# Shaping a nanobody against a CRISPR-associated protein

The binder covers a charged surface where helices carrying glutamates and an arginine meet a short loop and the start of the chain. The target is a CRISPR-associated protein, or possibly one domain of it, and the binder is a nanobody.

Target: MNRMILIFSHILTDIQIQDAKANLGVDEFIYLPKDLQEKWSLIPPDEKDITSITGEIKEWLEEVATRKDYILVQGDYGATYALVNFCRSRGFKAIYSTTSRRAREVKGEDGKIEITRVFEHVRYRDYY

Starting nanobody: QVQLVESGGGLVQAGGSLRLSCAASRSILSKYDIGWYRQAPGKQRELVADISVGGRTAYADSVKGRFTIARDNAKNTAYLQMNSLKPEDTAVYYCNAPNEQNPGDPLWGQGTQVTVSS

Predicted starting complex, target first:
Amino acid sequence: MNRMILIFSHILTDIQIQDAKANLGVDEFIYLPKDLQEKWSLIPPDEKDITSITGEIKEWLEEVATRKDYILVQGDYGATYALVNFCRSRGFKAIYSTTSRRAREVKGEDGKIEITRVFEHVRYRDYY
Amino acid sequence: QVQLVESGGGLVQAGGSLRLSCAASRSILSKYDIGWYRQAPGKQRELVADISVGGRTAYADSVKGRFTIARDNAKNTAYLQMNSLKPEDTAVYYCNAPNEQNPGDPLWGQGTQVTVSS
């Protein structure tokens, strides 16, 4: 069975968990440590240089990741690009969750049905 | 260029043990994951074991509990202890490390044959 390491701002949804188990053989999920997850989630938009943040995450990955693991990388475009390149250079299996836009009915306070749009997980896809 | 050289293969009876070694020509083993792959005739090369820089290990399901990967960074050497060997473990075993200069072309040793007789 495999592990999935999460360079990811959110908690996985049930659909994401079930797909990882069914199609990737994953039975263990490893989130970033709290301080690194906060940094990953809150990449400052006014900062020109984020290499100290990505460097901390790269160092953590070196400690905990093996090449048997799947590594989910999703977040800020620049940070994601840096981490995916790092994974490639180390032979780590970097992936992301694809989504599709779906219409979802939501029952309002007055009992009426409202249509809203949500993004729902479709599959995990390799970065090239 | 860094070279990886495997040793310790051979012929062994089922239930026996072997210890494989992977020596690096330079001091790189402390910097990267080191792994063992194997390829049996007619099969694709498969990951057997991997060890992270921090010492985290992973194993193929078929070898869990029987094989142990370790590294000795002072000697630039990684090891694969193989216990309770089975005929289906018969394969060429390769040591492997990432190649930072060419990520699409990892560093491979030339391999060492392990043959497990019944």

All structures and changes in binding here are predictions, not measurements. Numbering is sequential along each chain, not by an antibody scheme. Each design is built on the current lead, initially the starting nanobody, and compared with it.

## 1. What do A58E and P98L do together?

A58 in CDR2 rests against target T66 and K68, and P98 in CDR3 against target R67 and R90. Predicted binding is greatly reduced, and no reliable pose emerges. Larger side chains may crowd these sites, though either substitution could be responsible.

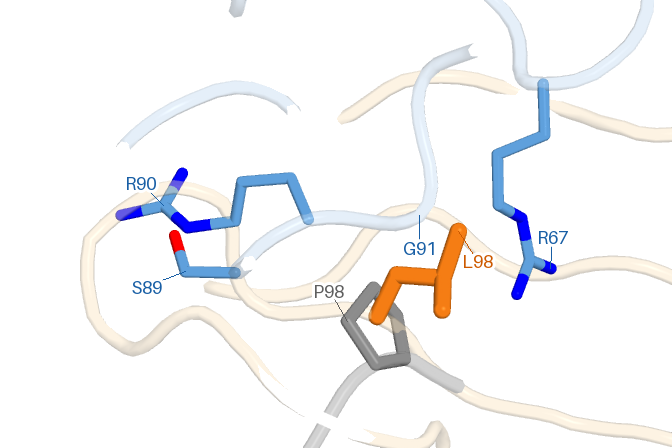
P98L overlaid on the lead's pose near target R67, S89 and R90, with the old side chain gray, the new one orange and target residues blue. In every panel, a dashed line is a polar contact in that particular model; the discussion ignores those that don't recur across predictions.

## 2. How does CDR3 take N99R and P103N?

N99 grazes target S89, while P103 packs against target R88 and S89. Predicted affinity decreases sharply, leaving the pose uncertain. An arginine near this positive patch, or the loss of proline's rigidity, could explain it.

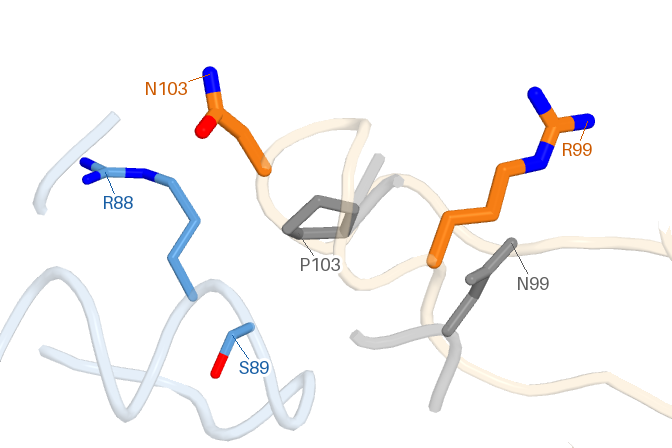
N99R and P103N beside target R88 and S89.

## 3. What follows from adding aspartates with V53D and P98D?

V53 in CDR2 makes a backbone-to-backbone hydrogen bond with target E62, and P98 lies against target R67 and R90. The modelled interface deteriorates badly and cannot be placed with confidence. D53 may be repelled by nearby target glutamates, but its effect is inseparable from losing the proline.

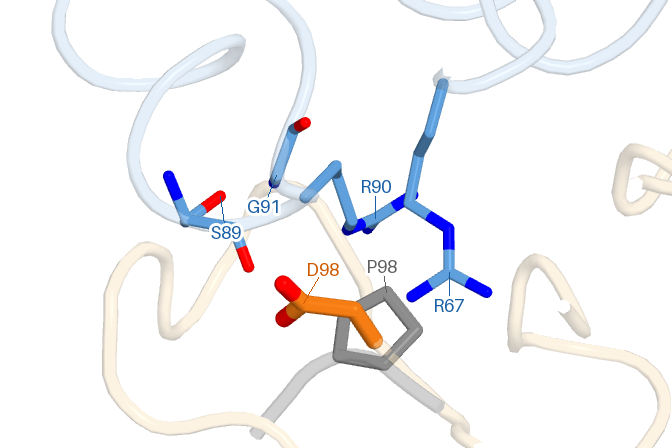
P98D overlaid on the lead's pose near target R67, S89 and R90.

## 4. What about Y32I with G54E?

Y32 in CDR1 leans on target R90, and G54 in CDR2 brushes target E62 and E63. The pair is computed to be highly unfavorable, with no dependable pose. Plausibly, a glutamate is unwelcome beside those acids, or isoleucine cannot stand in for the ring.

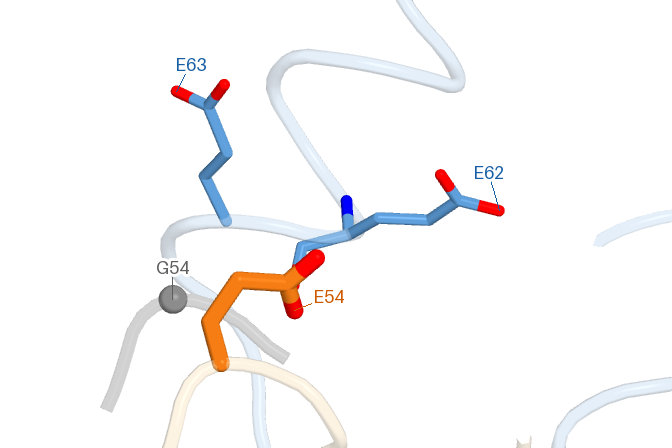
G54E beside target E62 and E63.

## 5. What does the larger ring of Y32W bring?

This substitution keeps an aromatic residue where Y32 meets target R90. It is predicted to diminish binding. W32 still packs there, but binder S52 loses its hydrogen bond to the backbone of target E63, so the extra bulk may shift the fit.

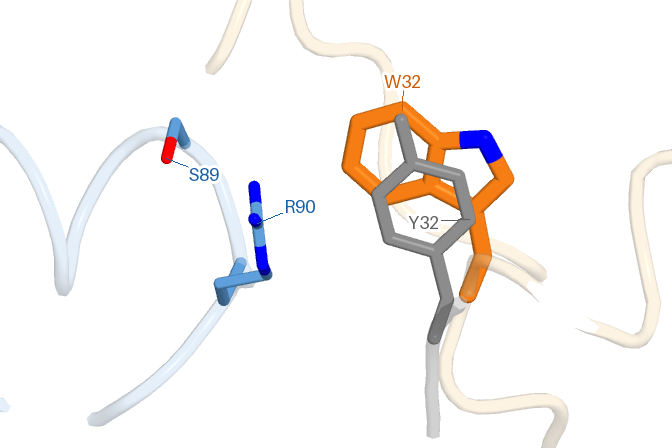
Y32W beside target S89 and R90.

## 6. What happens when N96V and N99L make CDR3 more hydrophobic?

N96 hydrogen-bonds to target R67 through both backbone and side chain, whereas N99 only skims target S89. Predicted affinity falls steeply, and the pose is unresolved. Valine has no side-chain group to accept a hydrogen bond, a likely cost, although N99L may contribute.

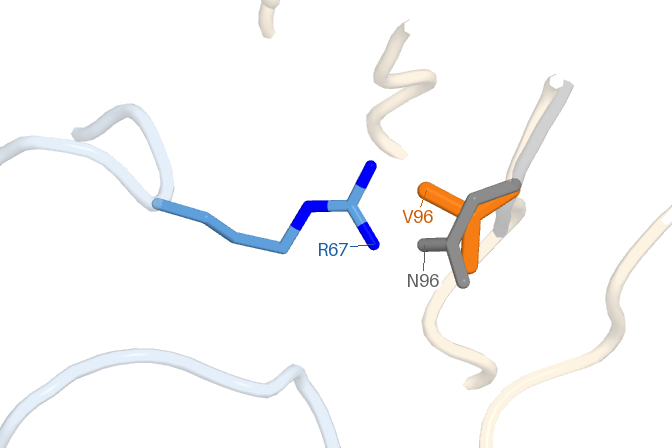
N96V overlaid on the lead's pose beside target R67.

## 7. How do S52T and P103F fare?

S52 in CDR2 hydrogen-bonds to the backbone of target E63, and P103 sits against target R88 and S89. The modelled interface deteriorates severely, with no trustworthy pose. Threonine keeps the hydroxyl, so its added methyl or the bulky replacement for proline may be the trouble.

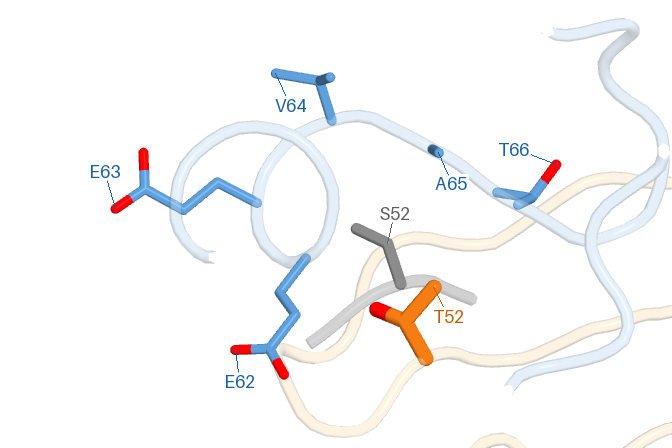
S52T beside target E62, E63, V64, A65 and T66.

## 8. What does a positive charge do in V53R?

V53 engages target E62 through its backbone. With arginine, predicted binding is improved, and this design becomes the current lead.

R53 keeps that bond, forms salt bridges with target E59 and E63, hydrogen-bonds to the E59 backbone and packs against E62 and E63. A long, positive side chain seems well matched to this acidic helix. Binder D33 also gains a salt bridge to target R67.

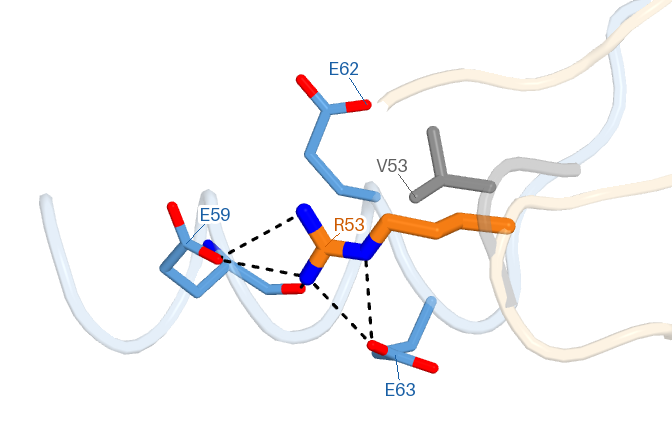
V53R beside target E59, E62 and E63.

## 9. What does removing a methyl with T57S change?

T57 in CDR2 has only glancing contact with target T66. Predicted binding is essentially unchanged, and the lead stays. S57 makes no lasting contact, suggesting that the methyl contributes little.

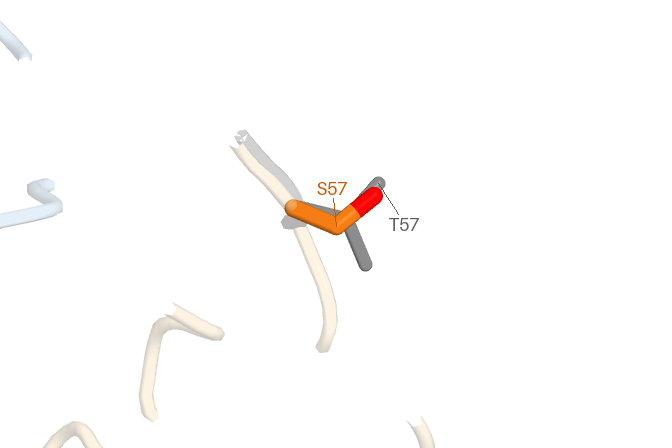
T57S, with no target residue close enough to draw.

## 10. How does CDR2 respond to S52G and R56S?

S52 bonds to the backbone of target E63 and packs on V64. R56 pairs with target E28 and packs on V64 and R3, whose positive charge it shares. Predicted affinity holds about level, so neither substitution is kept.

G52 loses the hydrogen bond and S56 the salt bridge. However, S56 bonds to the target V64 backbone, and binder R53 gains a salt bridge to target E62. Losses and gains may cancel.

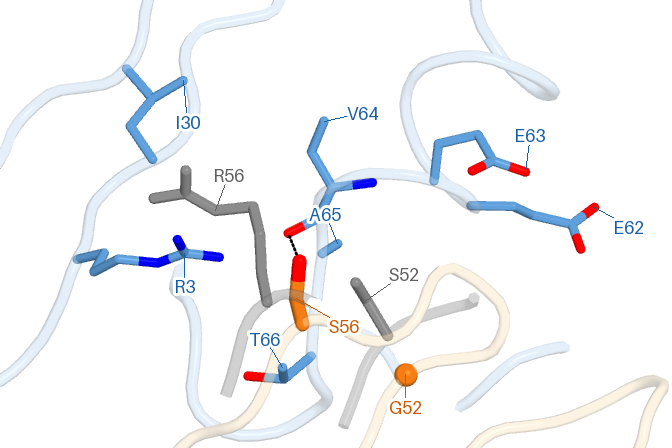
S52G and R56S near target R3 and E62 through T66.

## 11. What is the effect of Y32E and I34L in CDR1?

Y32 packs against target R90, while I34 barely reaches target R67. Predicted binding is reduced. L34 remains marginal, but E32 gives up the packing and lies near target E62. Repulsion between these acids is a reasonable suspect.

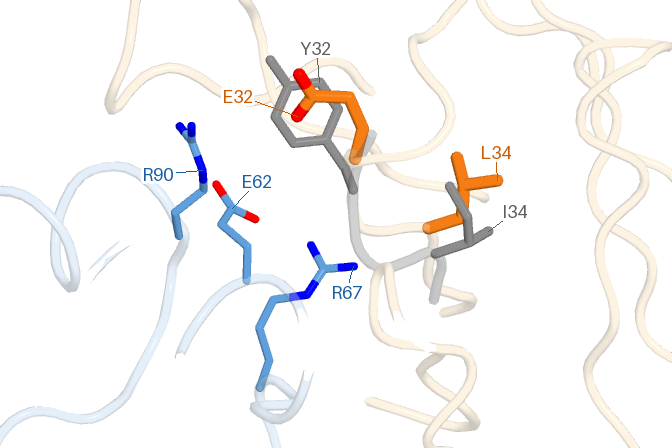
Y32E and I34L near target E62, R67 and R90.

## 12. Where do R56H and Y59N take CDR2?

R56 bridges to target E28 while lying against the positive target R3, and Y59 grazes target K68. The pair is predicted to boost binding and becomes the current lead.

H56 touches the target only lightly, and the backbone of N59 hydrogen-bonds to target K68, though binder R53 loses its backbone bond to target E62. Mostly neutral histidine may relieve repulsion from R3. Yet removing the arginine brought no net gain in design 10, and neither substitution is tested alone.

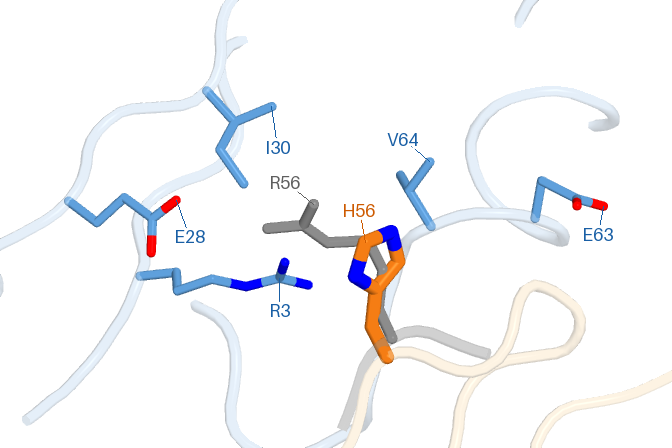
R56H near target R3, E28 and V64.

## 13. What comes of G35T with the charge reversal R53E?

G35 in CDR1 just touches target R67, and R53 forms salt bridges with target E59 and E63. Predicted affinity decreases drastically, and no convincing pose remains. E53 probably turns attraction into repulsion, consistent with D53 earlier, though threonine may also crowd target R67.

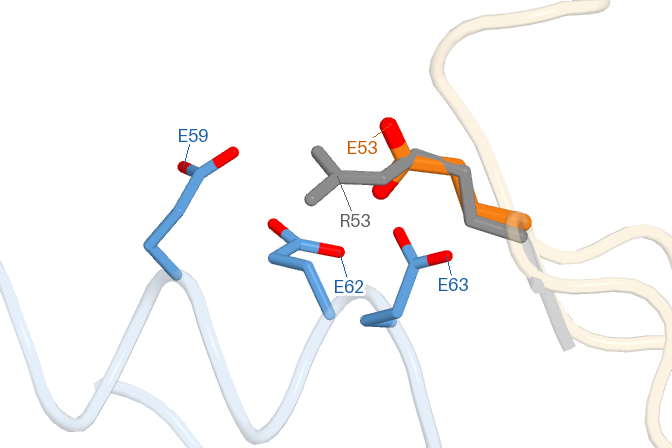
R53E overlaid on the lead's pose near target E59, E62 and E63.

## 14. What does S30R do in CDR1?

Binder S30 has no persistent contact with the target. Predicted binding stays much the same, as does the lead. R30 finds no partner either, so the added charge apparently goes unused.

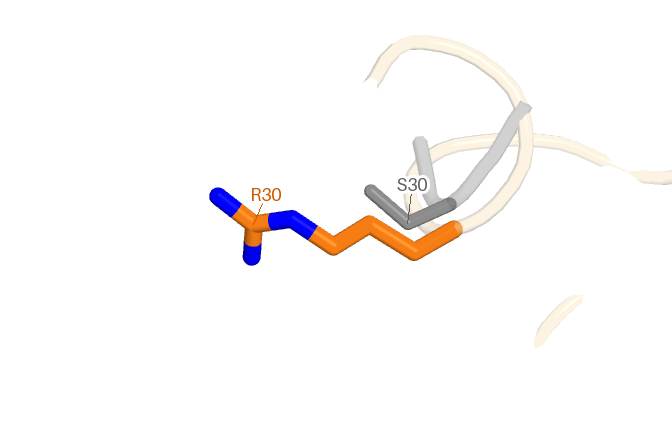
S30R, with no target residue within drawing range.

## 15. What happens when D33G and Q101D move an acid between loops?

D33 in CDR1 forms a salt bridge with target R67 and packs on target F92, while Q101 in CDR3 makes no stable contact. The modelled interface improves, making this the current lead.

Neither new residue contacts the target steadily, although binder R53 regains its backbone bond to target E62. The contacts do not really explain the gain, or which substitution supplies it.

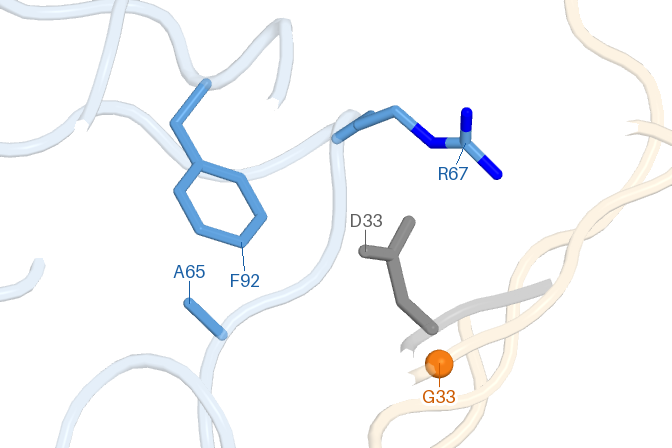
D33G near target A65, R67 and F92.

## 16. What results from R53V with P98L?

R53 engages target E59, E62 and E63, and P98 rests on target R90. The combination is computed to be strongly unfavorable. V53 keeps the backbone bond and L98 still meets target R90, but the salt bridges at 53 vanish, as does binder Y32's packing on target E62. Losing the charge likely matters, given design 8, and leucine may add to the cost.

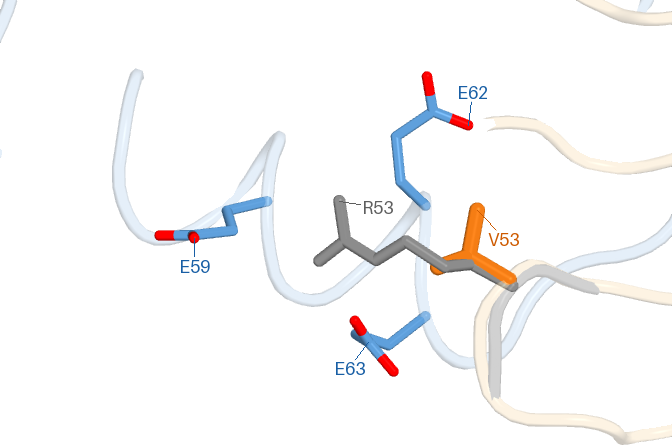
R53V beside target E59, E62 and E63.

## What this target wants from a binder

Design 15 is the best overall, carrying D33G, V53R, R56H, Y59N and Q101D. Its predicted binding is greatly improved over the start, and its interface is modelled with confidence.

Final nanobody: QVQLVESGGGLVQAGGSLRLSCAASRSILSKYGIGWYRQAPGKQRELVADISRGGHTANADSVKGRFTIARDNAKNTAYLQMNSLKPEDTAVYYCNAPNEDNPGDPLWGQGTQVTVSS

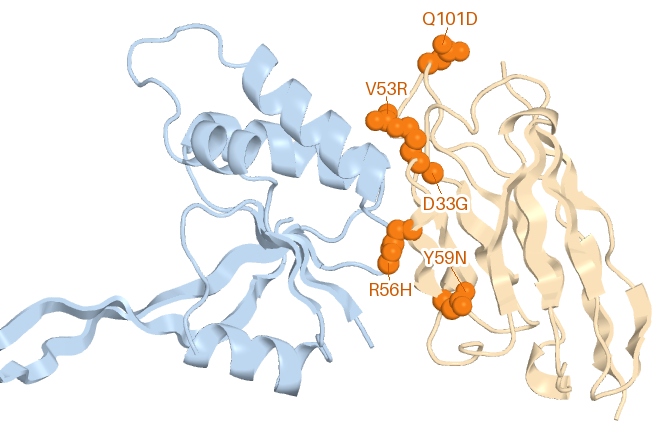
The final complex, with the target pale blue, the binder pale orange and side chains that differ from the start as orange spheres.

The predictions most clearly favor a long, positive side chain at binder position 53, facing target E59 and E63. Beside it, the small S52 and G54 hydrogen-bond to the target backbone.

The other anchor is target R67, held by the binder's acidic D50 and polar N96, with framework Y37 and L47 packed against it. Target K68 meets the binder's small A58, the N59 backbone and acidic D61. Binder H56 hydrogen-bonds to target R3 without placing a full positive charge beside it.

The predictions also favor keeping tyrosine at binder position 32, now against target E62, and prolines at 98 and 103. They argue against acids at 32, 53 or 54 and against losing the amide at 96, although these warnings and the case for the prolines rest on paired substitutions.